The target is a UspA (universal stress protein) domain protein from the archaeal family Natrialbaceae. The site is mostly helical, a patch of aromatic and aliphatic side chains bordered by acidic ones, and the binder is an 86-residue minibinder. All structures and binding effects here are model predictions, not experimental findings.

Target sequence: MQRALVVIDDTDAHRRLLTEAGQFARNGAAELVVFAWTTPEAAEDGNDAIEWVEEMEGTTFEDTDATAMTRQFAREFSDDALSGVDADVDVETEVVITPDDERDDAILSAADRQGCDHVFLVGQKRSPTGKAIFGNIAQRVLLNFDGPVTVMME

Starting binder sequence: SKLLKTFRIPFRWFRKQGVGEHVEGAELVSEEAREEIVERLAAAETMAELKRRGAEAVRELQERHGLSEQDASRYVLRQVIEEAER

At the start, binder helix 1 lays W13 and F14 against target F61 and M69, while its R8 and R12 form salt bridges with target D10. The following loop meets target V53, E57 and F61. Binder helices 3 and 4 gather around target W52, with helix 4 also covering target M56. Each candidate is made from, and compared with, the best design so far, called the reference.

## Candidate 1: P10Y

Binder P10, in helix 1, rests against target M69. If tyrosine replaces it, predicted binding improves, and this becomes the reference. Y10 keeps the old contact, reaches target A42, G46 and A66, and hydrogen-bonds to the A42 backbone. The ring probably fills space that proline left empty, and removing a proline may also steady the helix.

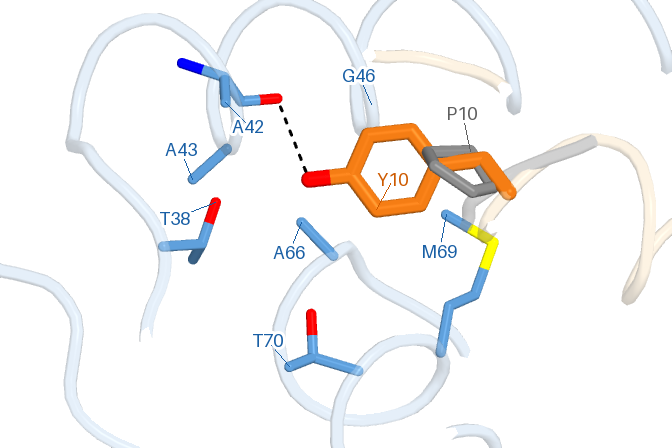
P10Y, with the old side chain gray, the new one orange, and target residues including A42, G46, A66 and M69 blue. These views use one predicted model apiece and draw its polar contacts as dashes; the discussion ignores those that don't recur across predictions.

## Candidate 2: R64E

Binder R64, in helix 3, has no lasting contact with the target. For the R64E variant, computed binding strength stays about the same, so the reference stands. The glutamate finds no partner either, which presumably explains why reversing the charge matters so little.

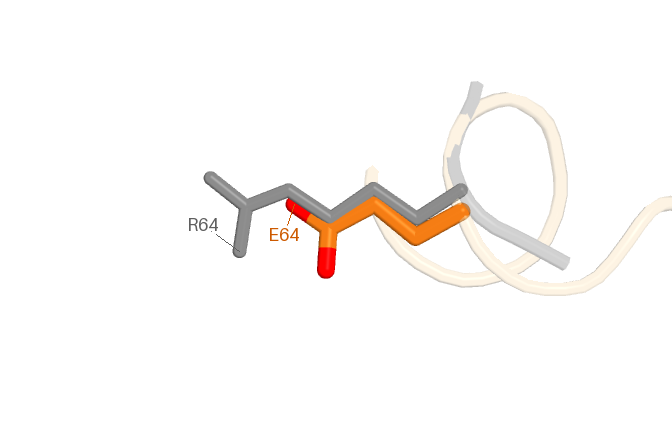
R64E, with no target residue near enough to be drawn.

## Candidate 3: K16E

K16E reverses a helix 1 charge that pairs with target E76. The predicted effect on binding is essentially none, and the edit is not kept. E16 now puts a negative charge beside target E76, so the salt bridge was apparently worth little, as is common for pairs exposed to water.

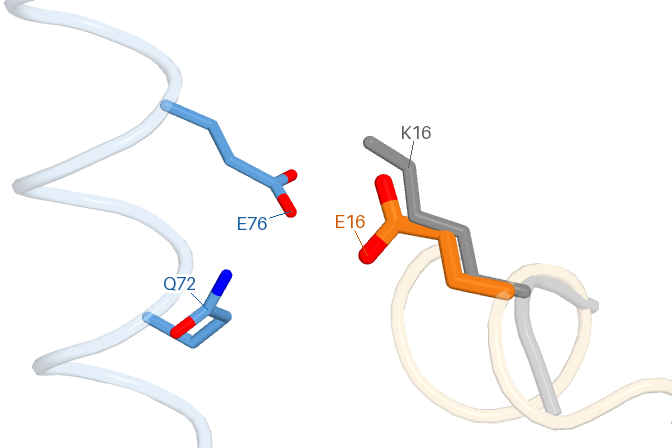
K16E beside target Q72 and E76.

## Candidate 4: I9Y and M47W

Binder I9, in helix 1, touches target F73, while binder M47, in helix 3, lies across target D45, D48, A49 and W52. If both become aromatic, the modelled verdict for binding is no real change, and neither is kept. Y9 still meets target F73, and W47 holds all the methionine's partners except target D48. The larger rings reach nothing new, so their bulk seems merely tolerated.

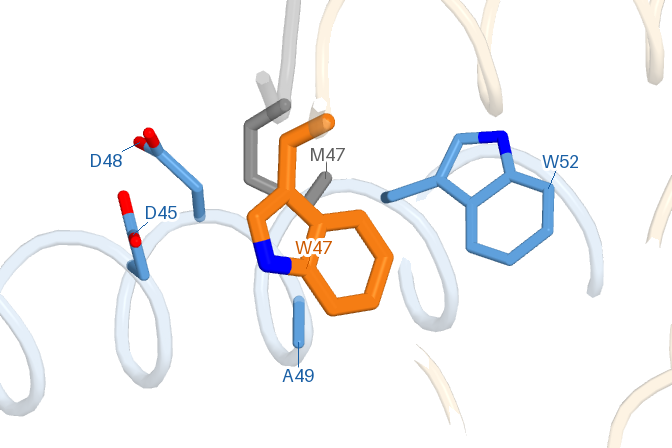
M47W against target D45, D48, A49 and W52.

## Candidate 5: R8T and F14M

In helix 1, binder R8 pairs with target D10, and binder F14 sits among target A49, I50, V53, F61 and M69. For this double variant, predicted binding strength shrinks sharply, and the reference stays. T8 only grazes target D10, and M14 retains just target I50 and V53. Losing the ring that spanned this hydrophobic pocket is a likely cause, though the salt bridge goes at the same time.

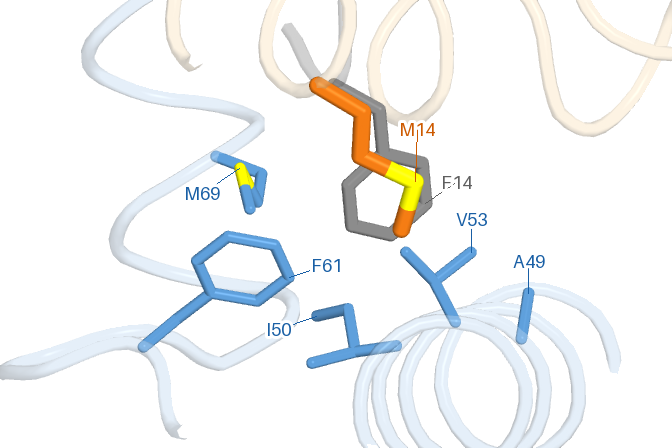
F14M among target A49, I50, V53, F61 and M69.

## Candidate 6: R12M and F14Y

These edits change binder R12, the other partner of target D10, and the same pocket-filling F14. Computed binding moves downward, and both are dropped. M12 loses the salt bridge and just brushes target E76, while Y14 contacts only target V53 and M69. A hydroxyl may sit poorly in so nonpolar a pocket, but its cost cannot be separated from that of R12M.

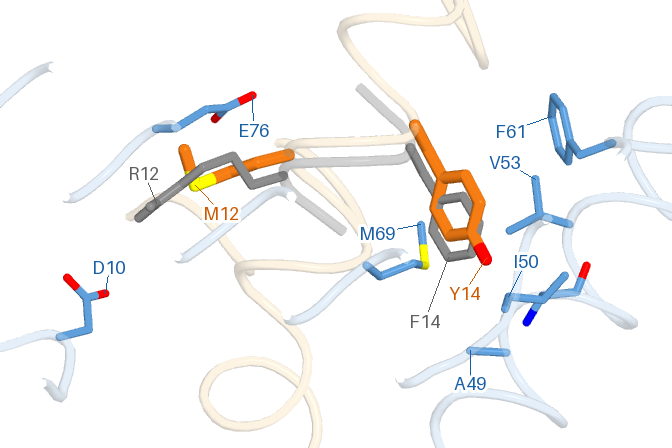
F14Y and R12M, with target residues including D10, V53, F61, M69 and E76.

## Candidate 7: F11M and V19H

Binder F11, in helix 1, scarcely reaches target W52, and binder V19, in the loop, contacts target V53, E57 and F61. If both edits are introduced, binding is predicted to suffer, so the reference holds. H19 loses target V53, and the backbone hydrogen bond from binder G20 to target E57 disappears. The larger, more polar histidine may unseat the loop, although F11M could contribute.

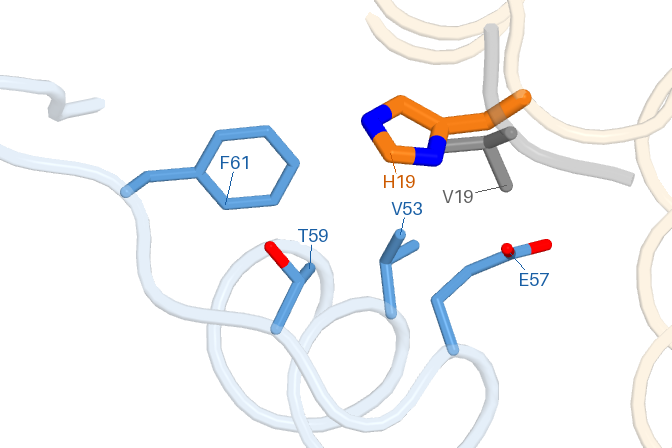
V19H near target V53, E57, T59 and F61.

## Candidate 8: R8H

Here binder R8, salt-bridged to target D10, changes alone. For the R8H variant, expected binding strength persists at about the same level, and arginine stays. H8 lies against target D10 and hydrogen-bonds to it. A polar contact seems sufficient here, which hints that F14M was the costlier half of candidate 5.

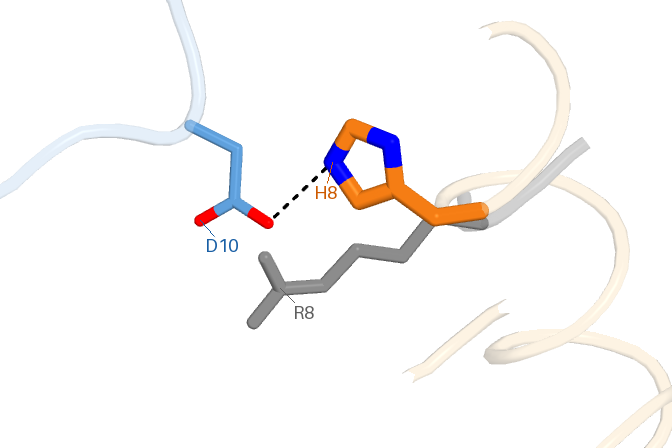
R8H next to target D10.

## Candidate 9: I9S and E35R

Binder I9 leans on target F73, whereas binder E35, in helix 2, has no stable partner on the target. With serine and arginine in their places, predicted binding moves upward, giving a new reference. S9 still touches target F73, R35 makes no steady contact, and binder Y10 trades target A42 for I50. These contacts do not explain the gain. E35R might suit the acidic target through long-range attraction, but neither edit is tested alone.

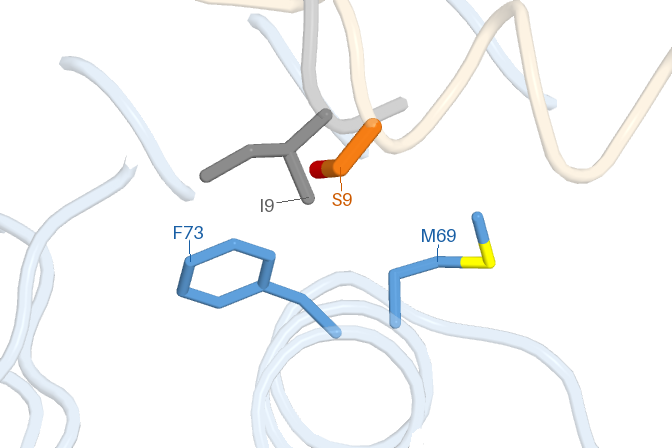
I9S with target M69 and F73.

## Candidate 10: F7Q, S9I and R64E

Binder F7, in helix 1, lies on target A42, D45 and G46. Binder S9 touches target F73, and binder R64 remains out of contact. If all three edits are made, the computed verdict for binding is improvement, and all pass into the reference.

Q7 hydrogen-bonds to the backbone of target A42 and G46, the restored I9 contacts target D10, T70 and F73, and binder Y10 gains a hydrogen bond to target T38. An amide plausibly suits the accessible backbone around these small target residues better than a phenyl ring does. R64E was neutral alone, which points toward helix 1 without isolating either edit there.

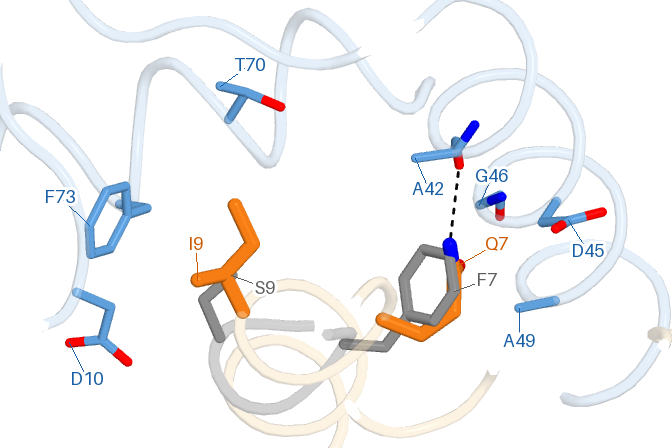
F7Q and S9I, with target residues including D10, A42, G46, T70 and F73.

## Candidate 11: Y10S, K16H and M47P

Binder Y10 now hydrogen-bonds to target T38 and T70 and nestles against target G46, A66 and M69. Binder K16 pairs with target E76, and binder M47 spans target D45, D48, A49 and W52. For the triple variant, modelled binding weakens, and the reference is unchanged. S10 keeps only target M69, P47 loses target A49 and W52, and H16 hydrogen-bonds to target E76. Since position 16 tolerated a charge reversal, lost contacts at 10 and 47 are the likelier causes.

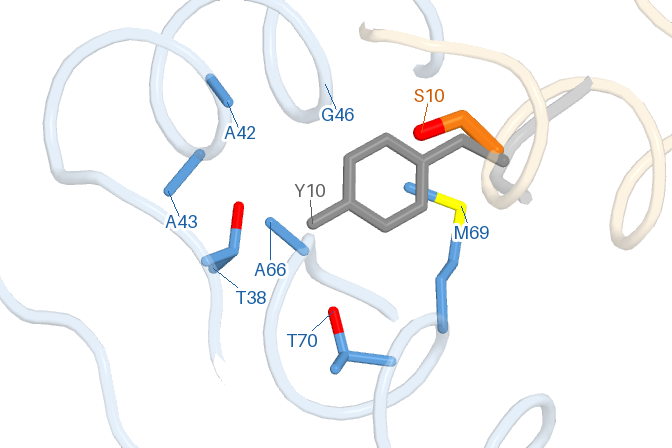
Y10S amid target residues including T38, G46, A66, M69 and T70.

## Candidate 12: Q17F and L77R

Binder Q17, in helix 1, touches target F61, and binder L77, in helix 4, fits against target W52, V53, M56 and E57. The predicted direction for binding is steeply downward, and both edits are discarded. F17 still meets target F61. R77 gains a salt bridge to target E57 but gives up W52 and V53, and binder Y10 loses both hydrogen bonds. Charge at a hydrophobic position is probably the main cost, though Q17F is not cleared.

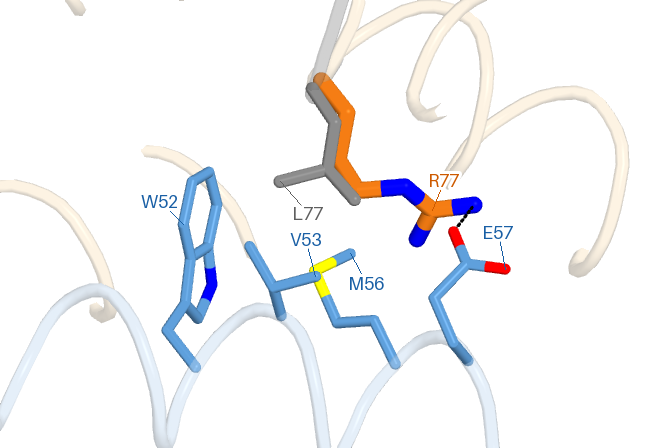
L77R facing target W52, V53, M56 and E57.

## Candidate 13: I9R

Binder I9 contacts target D10, T70 and F73. If arginine takes its place, binding is expected to be impaired, so isoleucine stays. R9 keeps target F73 and adds a salt bridge to target D9 and a hydrogen bond to the backbone of target W37. However, binder residues 8 to 10 lose packing against target D10 and T70. The new polar contacts may not repay that loss and the cost of taking arginine out of water.

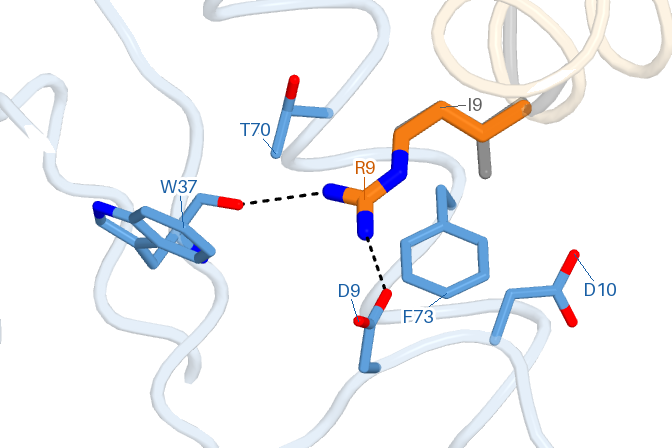
I9R with target D9, D10, W37, T70 and F73.

## Candidate 14: L50R

Binder L50, in helix 3, sits against target W52. For the L50R variant, computed binding strength falls, and leucine is retained. R50 still touches the tryptophan, while binder Q7 exchanges its hydrogen bonds to the backbone of target A42 and G46 for one to that of D45. A charge in this nonpolar cluster may shift how the binder sits.

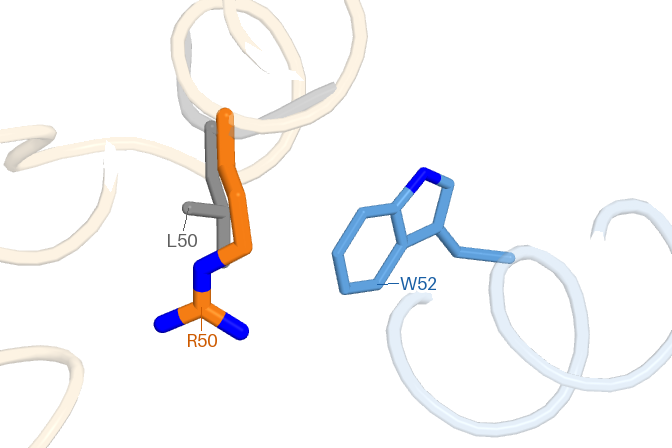
L50R beside target W52.

## Candidate 15: Y10V and V19H

Binder Y10 bridges target T38 and T70, and binder V19 touches target V53 and E57. With valine and histidine there, predicted binding drops a long way, and neither edit survives. V10 finds nonpolar contacts with target G46, A49, I50 and M69, but its side chain cannot hydrogen-bond. H19 is left with only target F61. Both probably contribute, since each position has already figured in a candidate predicted to be weaker.

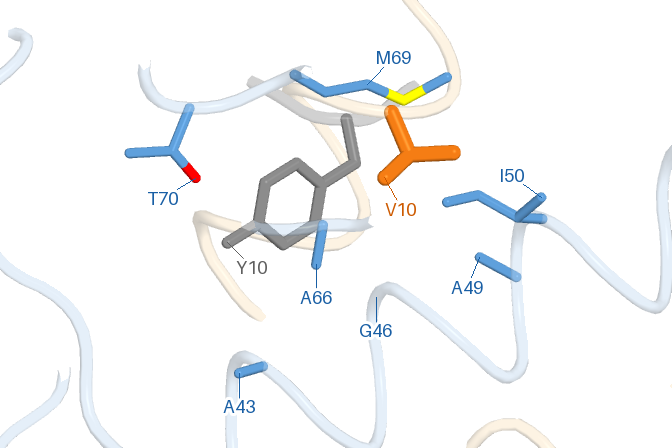
Y10V among target residues including G46, A49, I50, M69 and T70.

## Candidate 16: S73N

Binder S73, in helix 4, touches target M56. If asparagine is introduced, modelled binding is about unchanged, and serine stays. N73 keeps the contact and adds a hydrogen bond to the backbone of target M56. That bond may simply replace one with water, for little net gain.

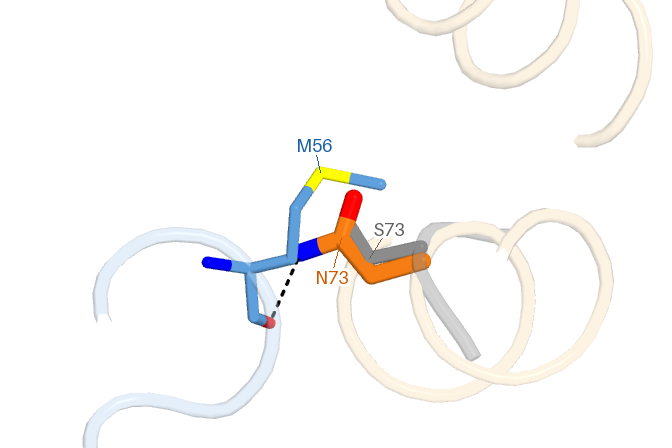
S73N alongside target M56.

## Candidate 17: V80N

Binder V80, also in helix 4, rests on target W52. For the V80N variant, predicted binding strength shrinks greatly, and the reference stands. N80 still contacts the tryptophan, but an amide is probably a poor substitute for valine's methyl groups against that ring. Farther off, binder Y10 loses target T70, suggesting that the disturbance spreads.

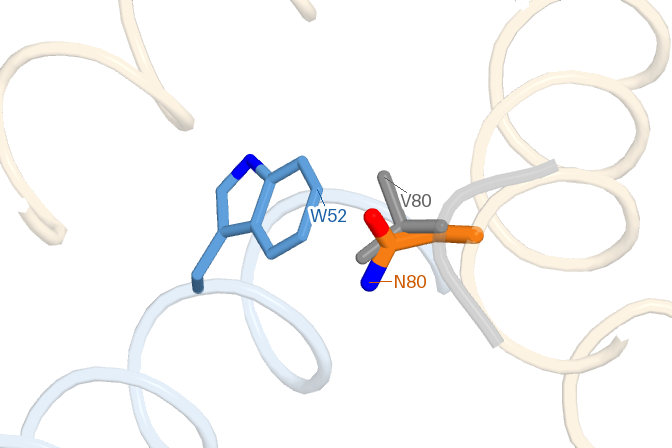
V80N against target W52.

## Candidate 18: M47Y and K51R

Binder M47 and K51, in helix 3, both touch target W52, with M47 also covering target D45, D48 and A49. Together the edits send computed binding downward, and they are not kept. R51 stays on target W52, forms salt bridges with target E51 and E55, and hydrogen-bonds to the backbone of target D48. Meanwhile Y47 loses target W52, and binder Y10 loses target T70. The lost contacts seem to outweigh the added ones, though neither edit is isolated.

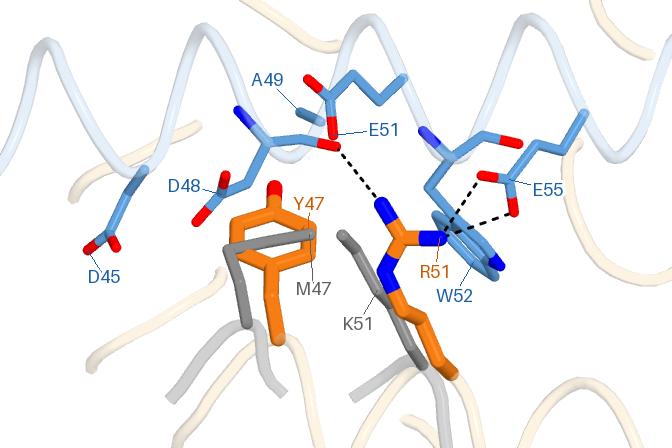
M47Y and K51R with target D45, D48, A49, E51, W52 and E55.

## The best design and what the target wants

The best design is candidate 10, which differs from the start by F7Q, P10Y, E35R and R64E. It is predicted to bind far better than the starting design, with a confidently modelled interface.

Final binder sequence: SKLLKTQRIYFRWFRKQGVGEHVEGAELVSEEARREIVERLAAAETMAELKRRGAEAVRELQEEHGLSEQDASRYVLRQVIEEAER

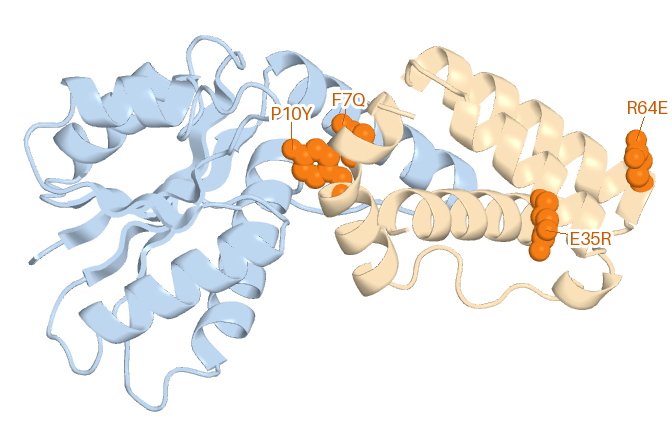
The whole final complex, with the target pale blue, the binder pale orange and the side chains that differ from the start as orange spheres.

The predictions favor a hydrophobic centre built on two patches. Around target W52 and V53, they prefer nonpolar side chains at binder L50 and V80, each tested alone, and probably at L77, M47 and V19, which change only alongside other edits. Around target F61 and M69, they appear to prefer phenylalanine at binder position 14, next to the untested W13. Tyrosine at binder position 10 gives the one gain traced to a single edit, and in the best design it combines ring packing with hydrogen bonds to target T38 and T70.

At the margins, the favored design has glutamine at binder position 7, bonding to the target backbone. Binder position 9 accepts several uncharged side chains against target F73, but arginine is disfavored. Binder positions 8, 16, 64 and 73 each tolerate the single edit tried.

The predictions argue against putting charged or polar groups in place of the aliphatic residues around target W52, shrinking the aromatics at binder positions 10 and 14, or placing histidine at 19. Acidic as this target is, no candidate that gives up packing for a new salt bridge is predicted to bind better.